# Tuning a minibinder against a sigma factor, mutation by mutation

The starting design is a helical minibinder of 63 residues that lays its first helix along a Sigma-70 family RNA polymerase sigma factor from Bacillota. Every structure and binding effect described here is computed by a model, not measured.

The target, possibly a single domain of the protein: MVVDINAVRQARLGDKDSFAKVYQQIAEDLYRVALYSLGNSHDAQDVVSETFIEAYKGIRKLRDENSFKPWIMRILSIRCKRKIGQYINGRNQLDIDDFLDLSEEGDGVEAQSTQKIALLHALETLNAQERQIVALAVVQGYTVRETAQILGAPQGTVSSKLHRTLKKLRAQLES

The starting binder: MTPLEKVRARLEAYFDVMDLVDGSDLSDEELIERARALYDLGMIKVPLDEAARMIREVRAARR

Predicted starting complex, target first:
């Protein structure tokens, strides 16, 4: 996730145009994390919107602009967990079409569509918490320490779940 | 590279690191050095800037 640190600093000072710039820079990354967590575009868009409303109200309390990324991801994680808690039995199937609609540039459509579908079917074997760990650690590249802070979970729990999730995904993708 | 292709590539990098770490008695530093040498030779896909982090994470999870 790439963000203009100067724009974050100006947004902390109350500049609305700078906050809009930050939103434009990061909204897709937040949406991807929400989409992996929630499994569908409608709920992911709602959670991202709610996250930005909360971030707008709270950005003045941010201690420094360099903490912005884990800070807004923490807000998103909490919103995702609340939405997941509203699902029947805490489960939600992935909407494959929503994942295939992610912004794409320079794709080789047919062969890569088969690989994308295989990846998405593998992700369907994960529960929401496992998908959140993948979204943060694999998709966004956060460390285990950062992922644990964002999720509000112990590092050892995140580490062991990441390892087991990677083994599960490998079995699905290499079978 | 599309977003899903990036995810697939990162998963495959983790799979390479899991193979590198599996059954090894090497220290983290020795594994990082080996990964860099194999990367320079084109023999593994681990991103050079992430190799150290991935090795430490995979080693810690196995212990």
């Amino acid at each position: 996730m790439v963000v203009d640190i100067n724009a974050v600093r100006q947004a902390r000072l109350g500049d609305k145009d700078s906050f809009a710039k930050v939103y434009q820079q990061i909204a897709e990354d937040l949406y991807r994390v929400a989409l992996y967590s929630l499994g569908n575009s409608h709920d992911a868009q709602d959670v991202v919107s709610e996250t930005f409303i909360e971030a707008y109200k709270g950005i003045r309390k941010l201690r420094d602009e360099n903490s912005f990324k884990p800070w807004i991801m923490r807000i998103l994680s909490i919103r995702c967990k609340r939405k997941i808690g509203q699902y029947i039995n805490g489960r939600n199937q992935l909407d494959i079409d929503d994942f295939l609609d992610l912004s794409e540039e320079g794709d080789g459509v047919e062969a890569q569509s088969t690989q994308k579908i295989a990846l998405l079917h593998a992700l369907e074997t994960l529960n929401a918490q496992e998908r959140q760990i993948v979204a943060l650690a694999v998709v966004q590249g956060y460390t285990v320490r950062e992922t644990a802070q964002i999720l509000g979970a112990p590092q050892g729990t995140v580490s062991s779940k990441l390892h087991r999730t990677l083994k599960k995904l490998r079995a699905q993708l290499e079978s | 590279m599309t977003p899903l292709e990036k995810v697939r590539a990162r998963l495959e990098a983790y799979f390479d690191v899991m193979d590198l770490v599996d059954g090894s008695d090497l220290s983290d530093e020795e594994l990082i050095e080996r990964a860099r040498a194999l990367y320079d030779l084109g023999m593994i896909k681990v991103p050079l800037d992430e190799a150290a982090r991935m090795i430490r994470e995979v080693r810690a999870a196995r212990r």

Near the beginning of helix 1, binder L4 and V7 rest against target L119 and its neighbors. In the middle, binder R10 hydrogen bonds to the backbone of target V138. Further along, binder L11, Y14, F15 and M18 cover a patch built around target L166, L169 and L173, and binder D19 forms a salt bridge with target R170. From helix 3, binder E57 and A61 reach target V144 and H163.

Each step mutates the best design so far, called the baseline.

## Step 1: E5D and F15I

The first variant modeled combines E5D and F15I, and it appears to impair binding. In the baseline, binder E5 hydrogen bonds to target Q112, while binder F15 spans target L169, R170 and L173. Both replacements are shorter and may fail to reach those partners, though the variant cannot be placed reliably enough to tell. Neither is kept.

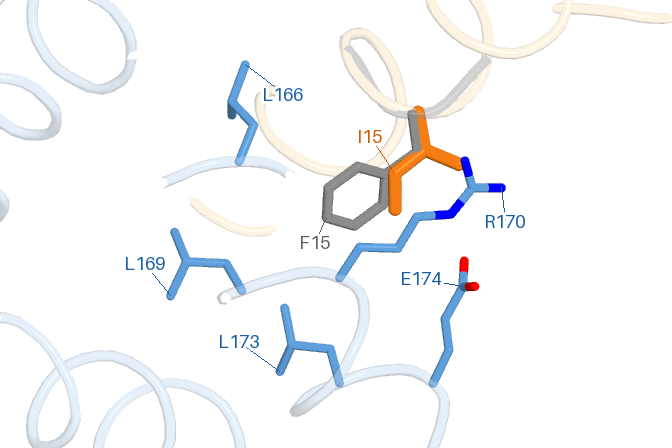
F15I is overlaid on the earlier pose near target L169, R170 and L173, with the old side chain gray, the new one orange and target residues blue. Only one of the repeated predictions is pictured each time, with dashes for its possible hydrogen bonds; the text goes by what most predictions agree on, which may be fewer bonds.

## Step 2: Y14F and F15L

According to the prediction, the Y14F and F15L variant binds worse than the baseline, which stays. Binder Y14, lying against target V138 and L166, loses its hydroxyl, and position 15 loses its aromatic ring. No dependable pose emerges, and either loss could be responsible.

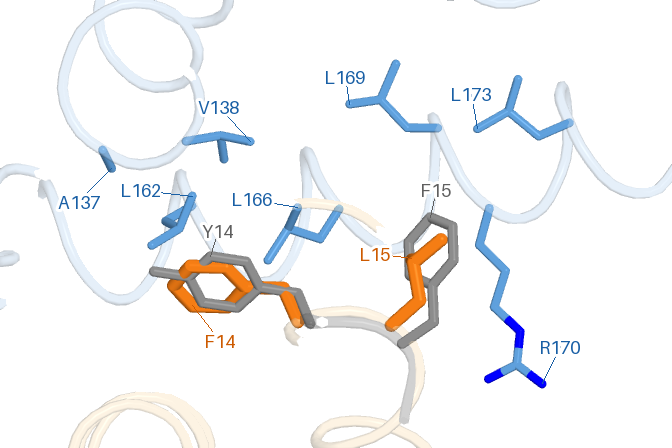
Y14F and F15L are shown with target V138, L166, L169, R170 and L173.

## Step 3: L4E and V7L

The computed outcome of L4E with V7L is a more stable complex, and this becomes the baseline. Binder L7 retains valine's contacts with target L119 and V139 and extends to Y36 and L123. Binder E4 still touches target K116 and L119 but lets go of L120. Fuller hydrophobic packing at position 7 is a plausible cause, although this step alone cannot separate the mutations.

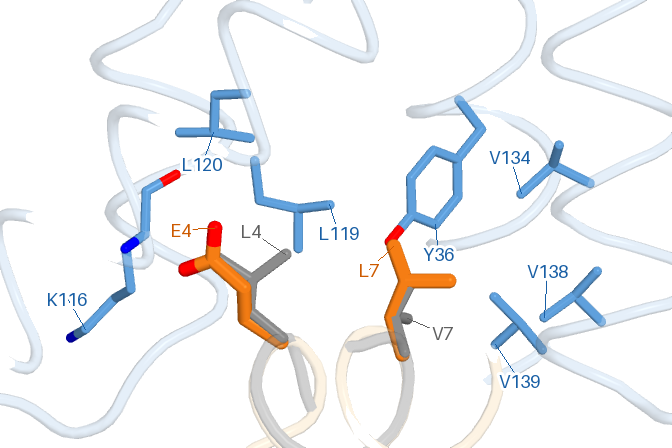
L4E and V7L are shown with target Y36, K116, L119, L120 and V139.

## Step 4: R53I and A61T

Modeled together, R53I and A61T appear to weaken binding, so both are dropped. These positions lie in helix 3, where binder R53 leans on target G141 and T143, and binder A61 on target H163. The branched replacements may fit poorly, but with the variant's placement uncertain, the contacts offer no explanation.

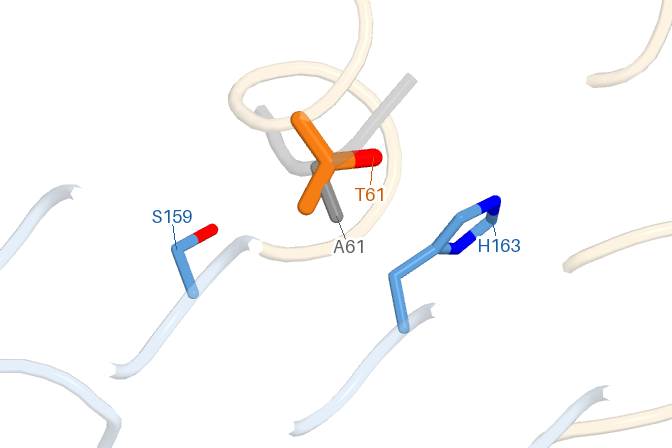
A61T is shown beside target S159 and H163.

## Step 5: D19E and R53E

The D19E and R53E variant is predicted to bind far worse than the baseline and is discarded. D19E keeps the charge that pairs with target R170 but lengthens the side chain, which could disturb the salt bridge. R53E reverses a charge next to target G141 and T143. There is no trustworthy pose to show which matters more.

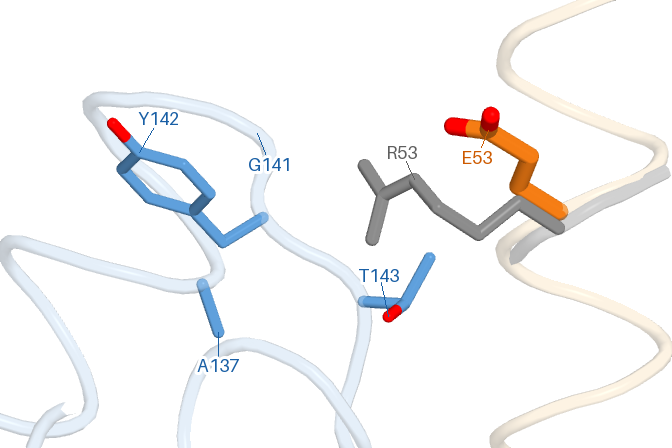
R53E is overlaid on the earlier pose near target G141, Y142 and T143.

## Step 6: T2N and D19H

For T2N with D19H, the predicted outcome is a strongly destabilized complex, and the baseline stands. Binder T2, in the loop before helix 1, touches target E104 in the baseline. Histidine is mostly neutral, so it is a poor substitute for binder D19 opposite target R170. Losing that salt bridge is a reasonable suspect, but the pose is unresolved and T2N may contribute.

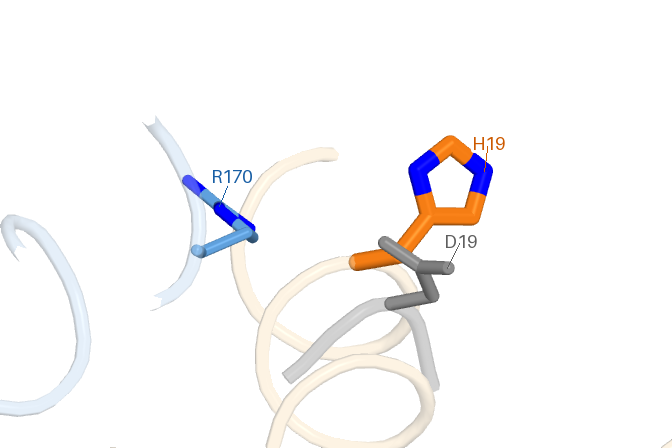
D19H is shown with target R170.

## Step 7: E4L

Here E4L is modeled alone, and it appears to enhance binding. The restored leucine gives up target K116, keeps L119, and picks up S103 and L120. A backbone hydrogen bond also appears between binder F15 and target R170. In this setting, hydrophobic packing seems worth more than an acid near a lysine.

The new baseline differs from the start only by V7L, which shows that V7L is a predicted gain by itself.

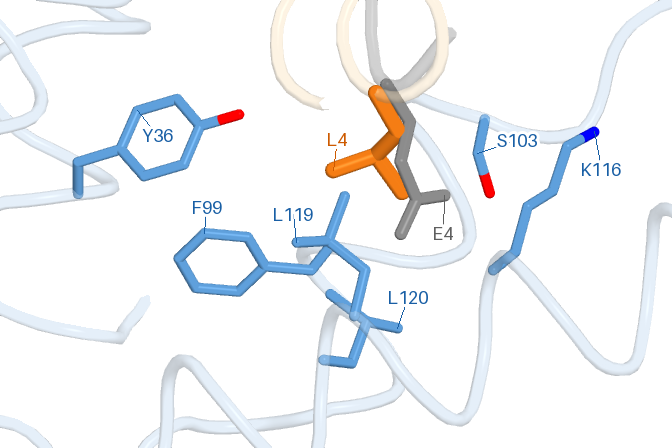
E4L is shown with target S103, K116, L119 and L120.

## Step 8: D16A and K45R

The prediction has the D16A and K45R variant binding better than the baseline, and both mutations carry forward. Binder position 16 is in helix 1 and position 45 is in a loop, and neither makes lasting contact with the target before or after. The backbone hydrogen bond between binder F15 and target R170 disappears. The contacts do not explain this gain.

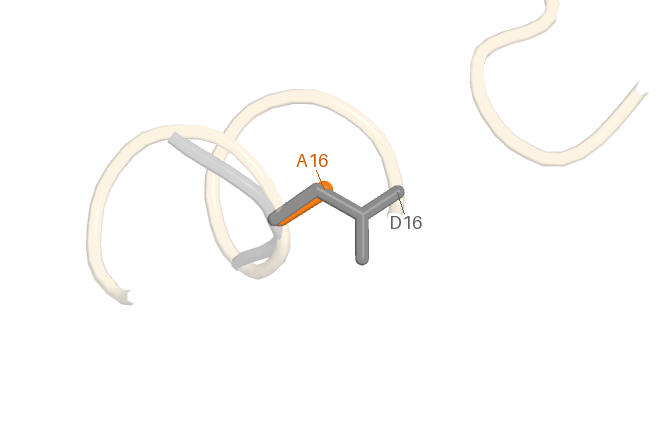
D16A is shown with no target residue close enough to draw.

## Step 9: L7I and F15Y

The computed effect of L7I with F15Y is to stabilize the complex, so both join the baseline. Binder F15 lay against target L169, R170 and L173. Tyrosine instead sits against target L166 and R170 and hydrogen bonds to their backbones. Binder I7 keeps only target V139, giving up Y36, L119 and V138.

Elsewhere, binder L4 trades target L119 and L120 for a backbone hydrogen bond to E104. Binder P3 reaches target E104, binder R10 reaches target G141, and binder L11 leaves target L169. The new hydrogen bonds may outweigh the lost packing, though neither mutation is tested alone.

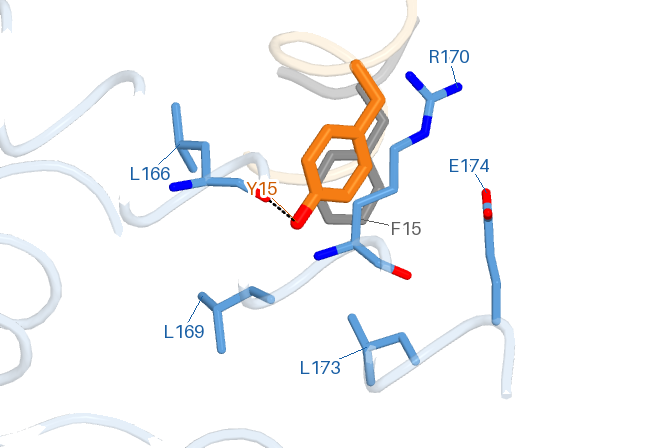
F15Y is shown with target L166, L169, R170 and L173.

## Step 10: Y14F and R53E

When Y14F and R53E are modeled, binding appears severely impaired, and neither is kept. In the baseline, binder Y14 touches target L166 and binder R53 touches target T143. The variant finds no convincing placement. Each mutation has now appeared in two unfavorable pairs, which casts suspicion on both without isolating either.

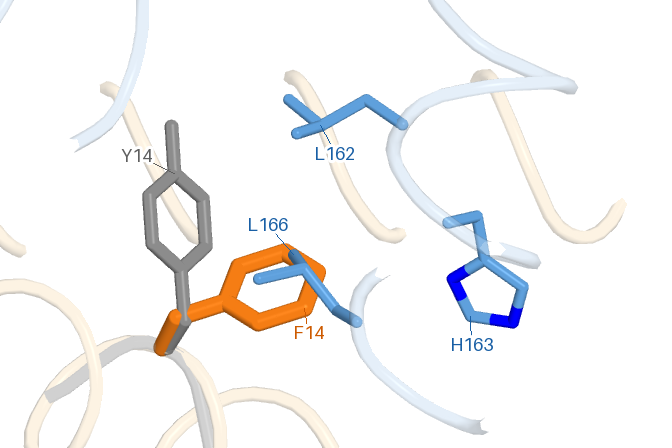
Y14F is overlaid on the earlier pose near target L162, H163 and L166.

## Step 11: L4K and Y14I

According to the prediction, the L4K and Y14I variant binds far worse, leaving the baseline in place. Binder L4 lies against target K116, so a lysine there could meet charge repulsion. Isoleucine at binder position 14 removes the ring that covers target L166. Both explanations are inferences, since the variant has no reliable pose.

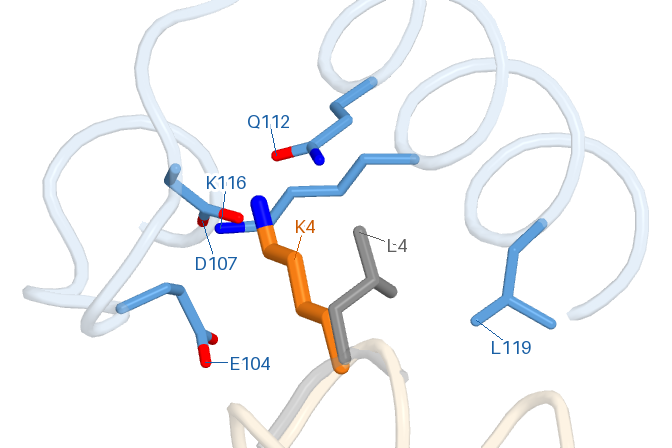
L4K is overlaid on the earlier pose near target E104, K116 and L119.

## Step 12: R10D

The predicted outcome of R10D is a greatly destabilized complex, so arginine stays. Binder R10 hydrogen bonds to the backbones of target V138 and V139 and rests against V138 and G141. Arginine is long and donates hydrogen bonds, which suits backbone carbonyls. Aspartate is short, negative and unable to donate them. Its own contacts are uncertain, but this time the loss belongs to a single mutation.

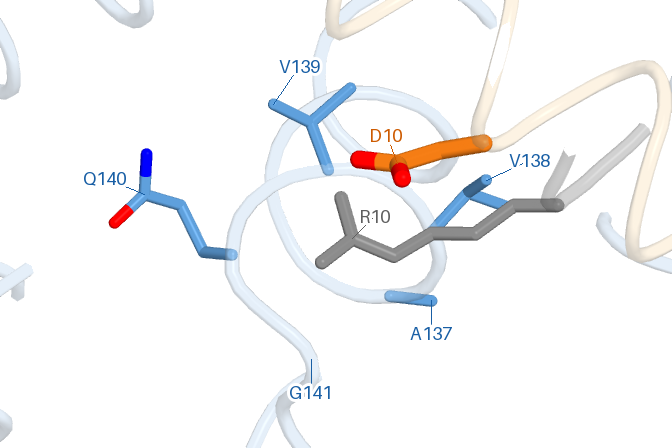
R10D is shown with target V138, V139 and G141.

## Step 13: L4T and R8M

The pair modeled here is L4T and R8M, and it appears to enhance binding, giving a new baseline. Binder T4 keeps the backbone hydrogen bond to target E104 and the contact with K116, while adding a side-chain hydrogen bond to E104 and a contact with Q115. Binder M8 touches target Q115, as arginine did, and also reaches L119.

Nearby, binder I7 now meets target L119 and binder T2 meets target Q112. The mutations may complement each other, with threonine serving the polar loop while methionine covers the hydrophobic leucine.

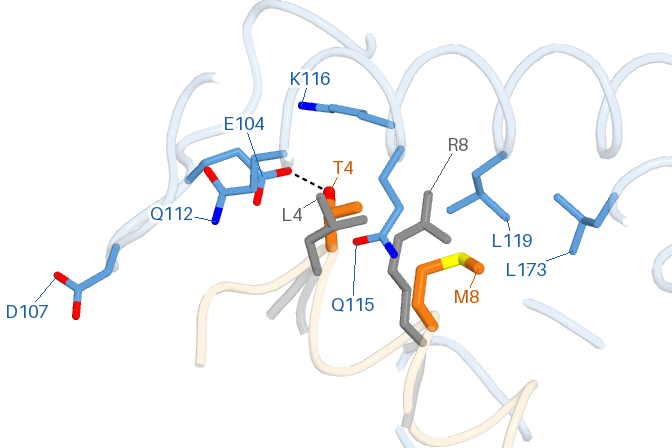
L4T and R8M are shown with target E104, Q115, K116 and L119.

## Step 14: E5T and A61L

The E5T and A61L variant is predicted to bind about as well as the baseline, which is retained. Binder position 5 only grazes the target, at Q112 and Q115 before and at V109 and A111 after. Binder L61 keeps target H163 and adds S159, while binder T2 loses its packing against target Q112. These changes may be unimportant, or they may cancel.

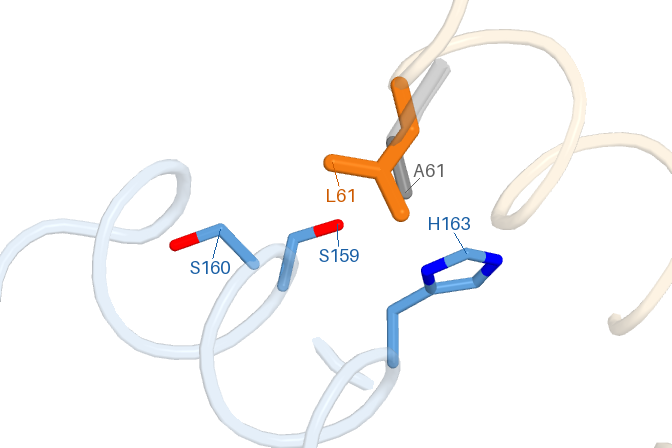
A61L is shown with target S159, S160 and H163.

## Step 15: R10A and Y15D

The computed result of R10A with Y15D is a far less stable complex, and both are rejected. Alanine cannot make binder R10's hydrogen bonds to target V138 and V139. Aspartate lacks the ring and reach that binder Y15 uses against target L166 and R170. No clear pose remains, as might be expected when both backbone anchors are removed.

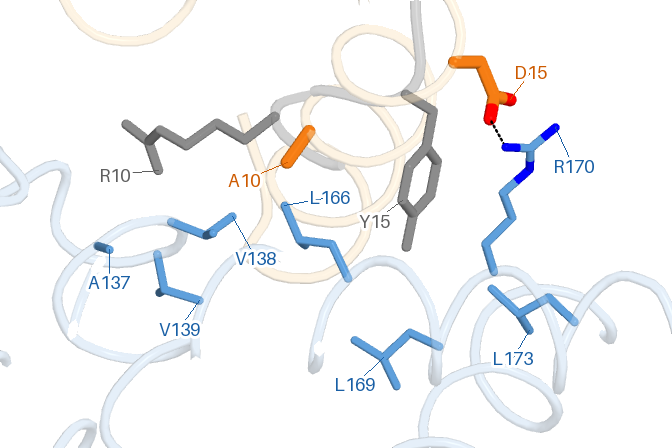
R10A and Y15D are shown with target V138, V139, L166 and R170.

## Step 16: Y15I and M18L

Modeling Y15I with M18L suggests sharply impaired binding, so the baseline holds. Binder I15 still touches target R170 but loses L166 and the hydrogen bonds to the target backbone. Binder L18 keeps target H163 and L166 but loses K167. Binder L11 shifts from target V138 to L169 and L173, and binder I7 gains target Y36. This new packing apparently cannot replace what tyrosine and methionine provide.

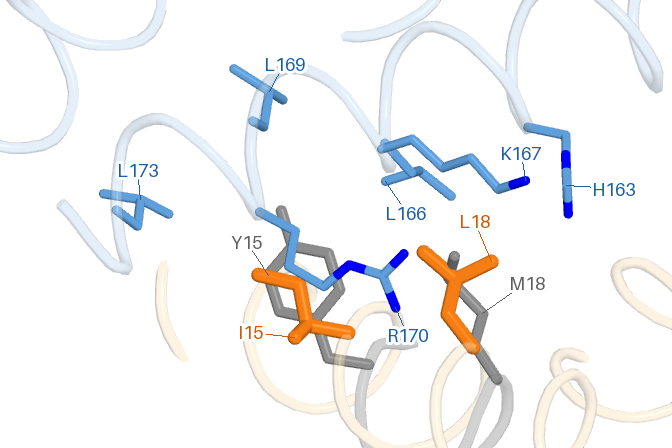
Y15I and M18L are shown with target H163, L166, K167 and R170.

## Step 17: I7R and Y15L

According to the prediction, the I7R and Y15L variant binds far worse than the baseline, and it is set aside. I7R puts a charge where the binder meets the hydrophobic target residues L119 and V139. Y15L removes the side chain that hydrogen bonds to target L166 and R170. Either could account for the lack of a settled pose.

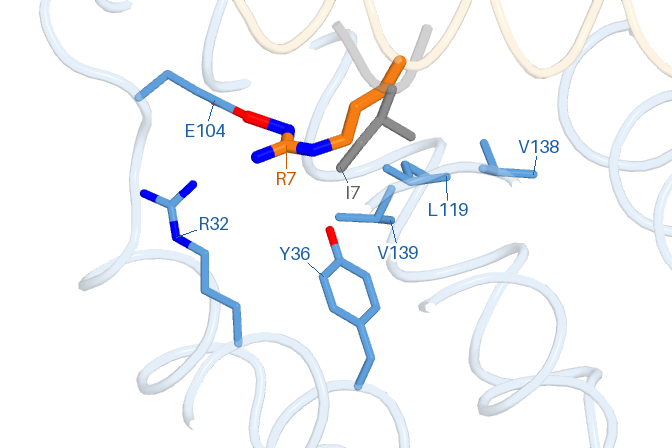
I7R is shown with target Y36, L119, V138 and V139.

## The resulting design

The best design is the one from step 13: MTPTEKIMARLEAYYAVMDLVDGSDLSDEELIERARALYDLGMIRVPLDEAARMIREVRAARR

It carries L4T, V7I, R8M, F15Y, D16A and K45R. It is predicted to bind far better than the starting design, and its interface is modeled with confidence.

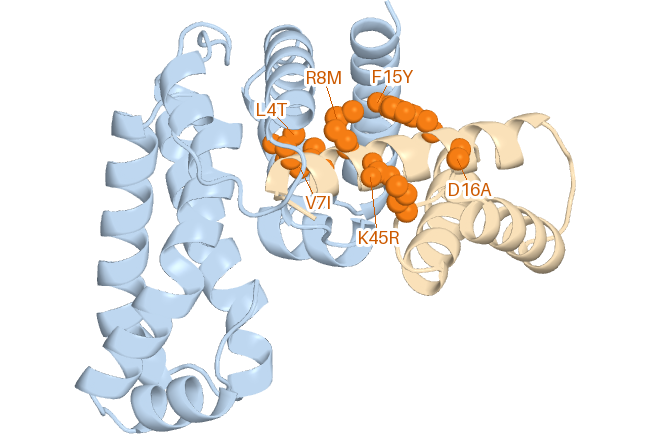
The final complex shows the target in pale blue and the binder in pale orange, with side chains that differ from the start as orange spheres.

## What this target wants from a binder

The predictions favor a helix that combines hydrophobic packing with hydrogen bonds to the target's backbone. The clearest case is binder R10, bonded to target V138 and V139. Tyrosine is favored at binder position 15, against target L166 and R170. Every variant without an aromatic ring there fares worse, although each also carries a second mutation.

Around target L119 and V139, the predictions favor leucine or isoleucine at binder position 7. Leucine beats glutamate at binder position 4, and a threonine that bonds to target E104 does better still when paired with binder M8.

The favored design also retains binder Y14 and M18 over target L166, binder D19 opposite target R170, and binder R53 beside target T143, though the evidence for these comes from paired mutations. Binder E57 bonds to the backbone of target V144 but is never varied.

The predictions argue most directly against an acid at binder position 10. More tentatively, they discourage positive charges at positions 4 and 7, an acid at 53, and replacing Y14, Y15 or D19, even with a similar side chain.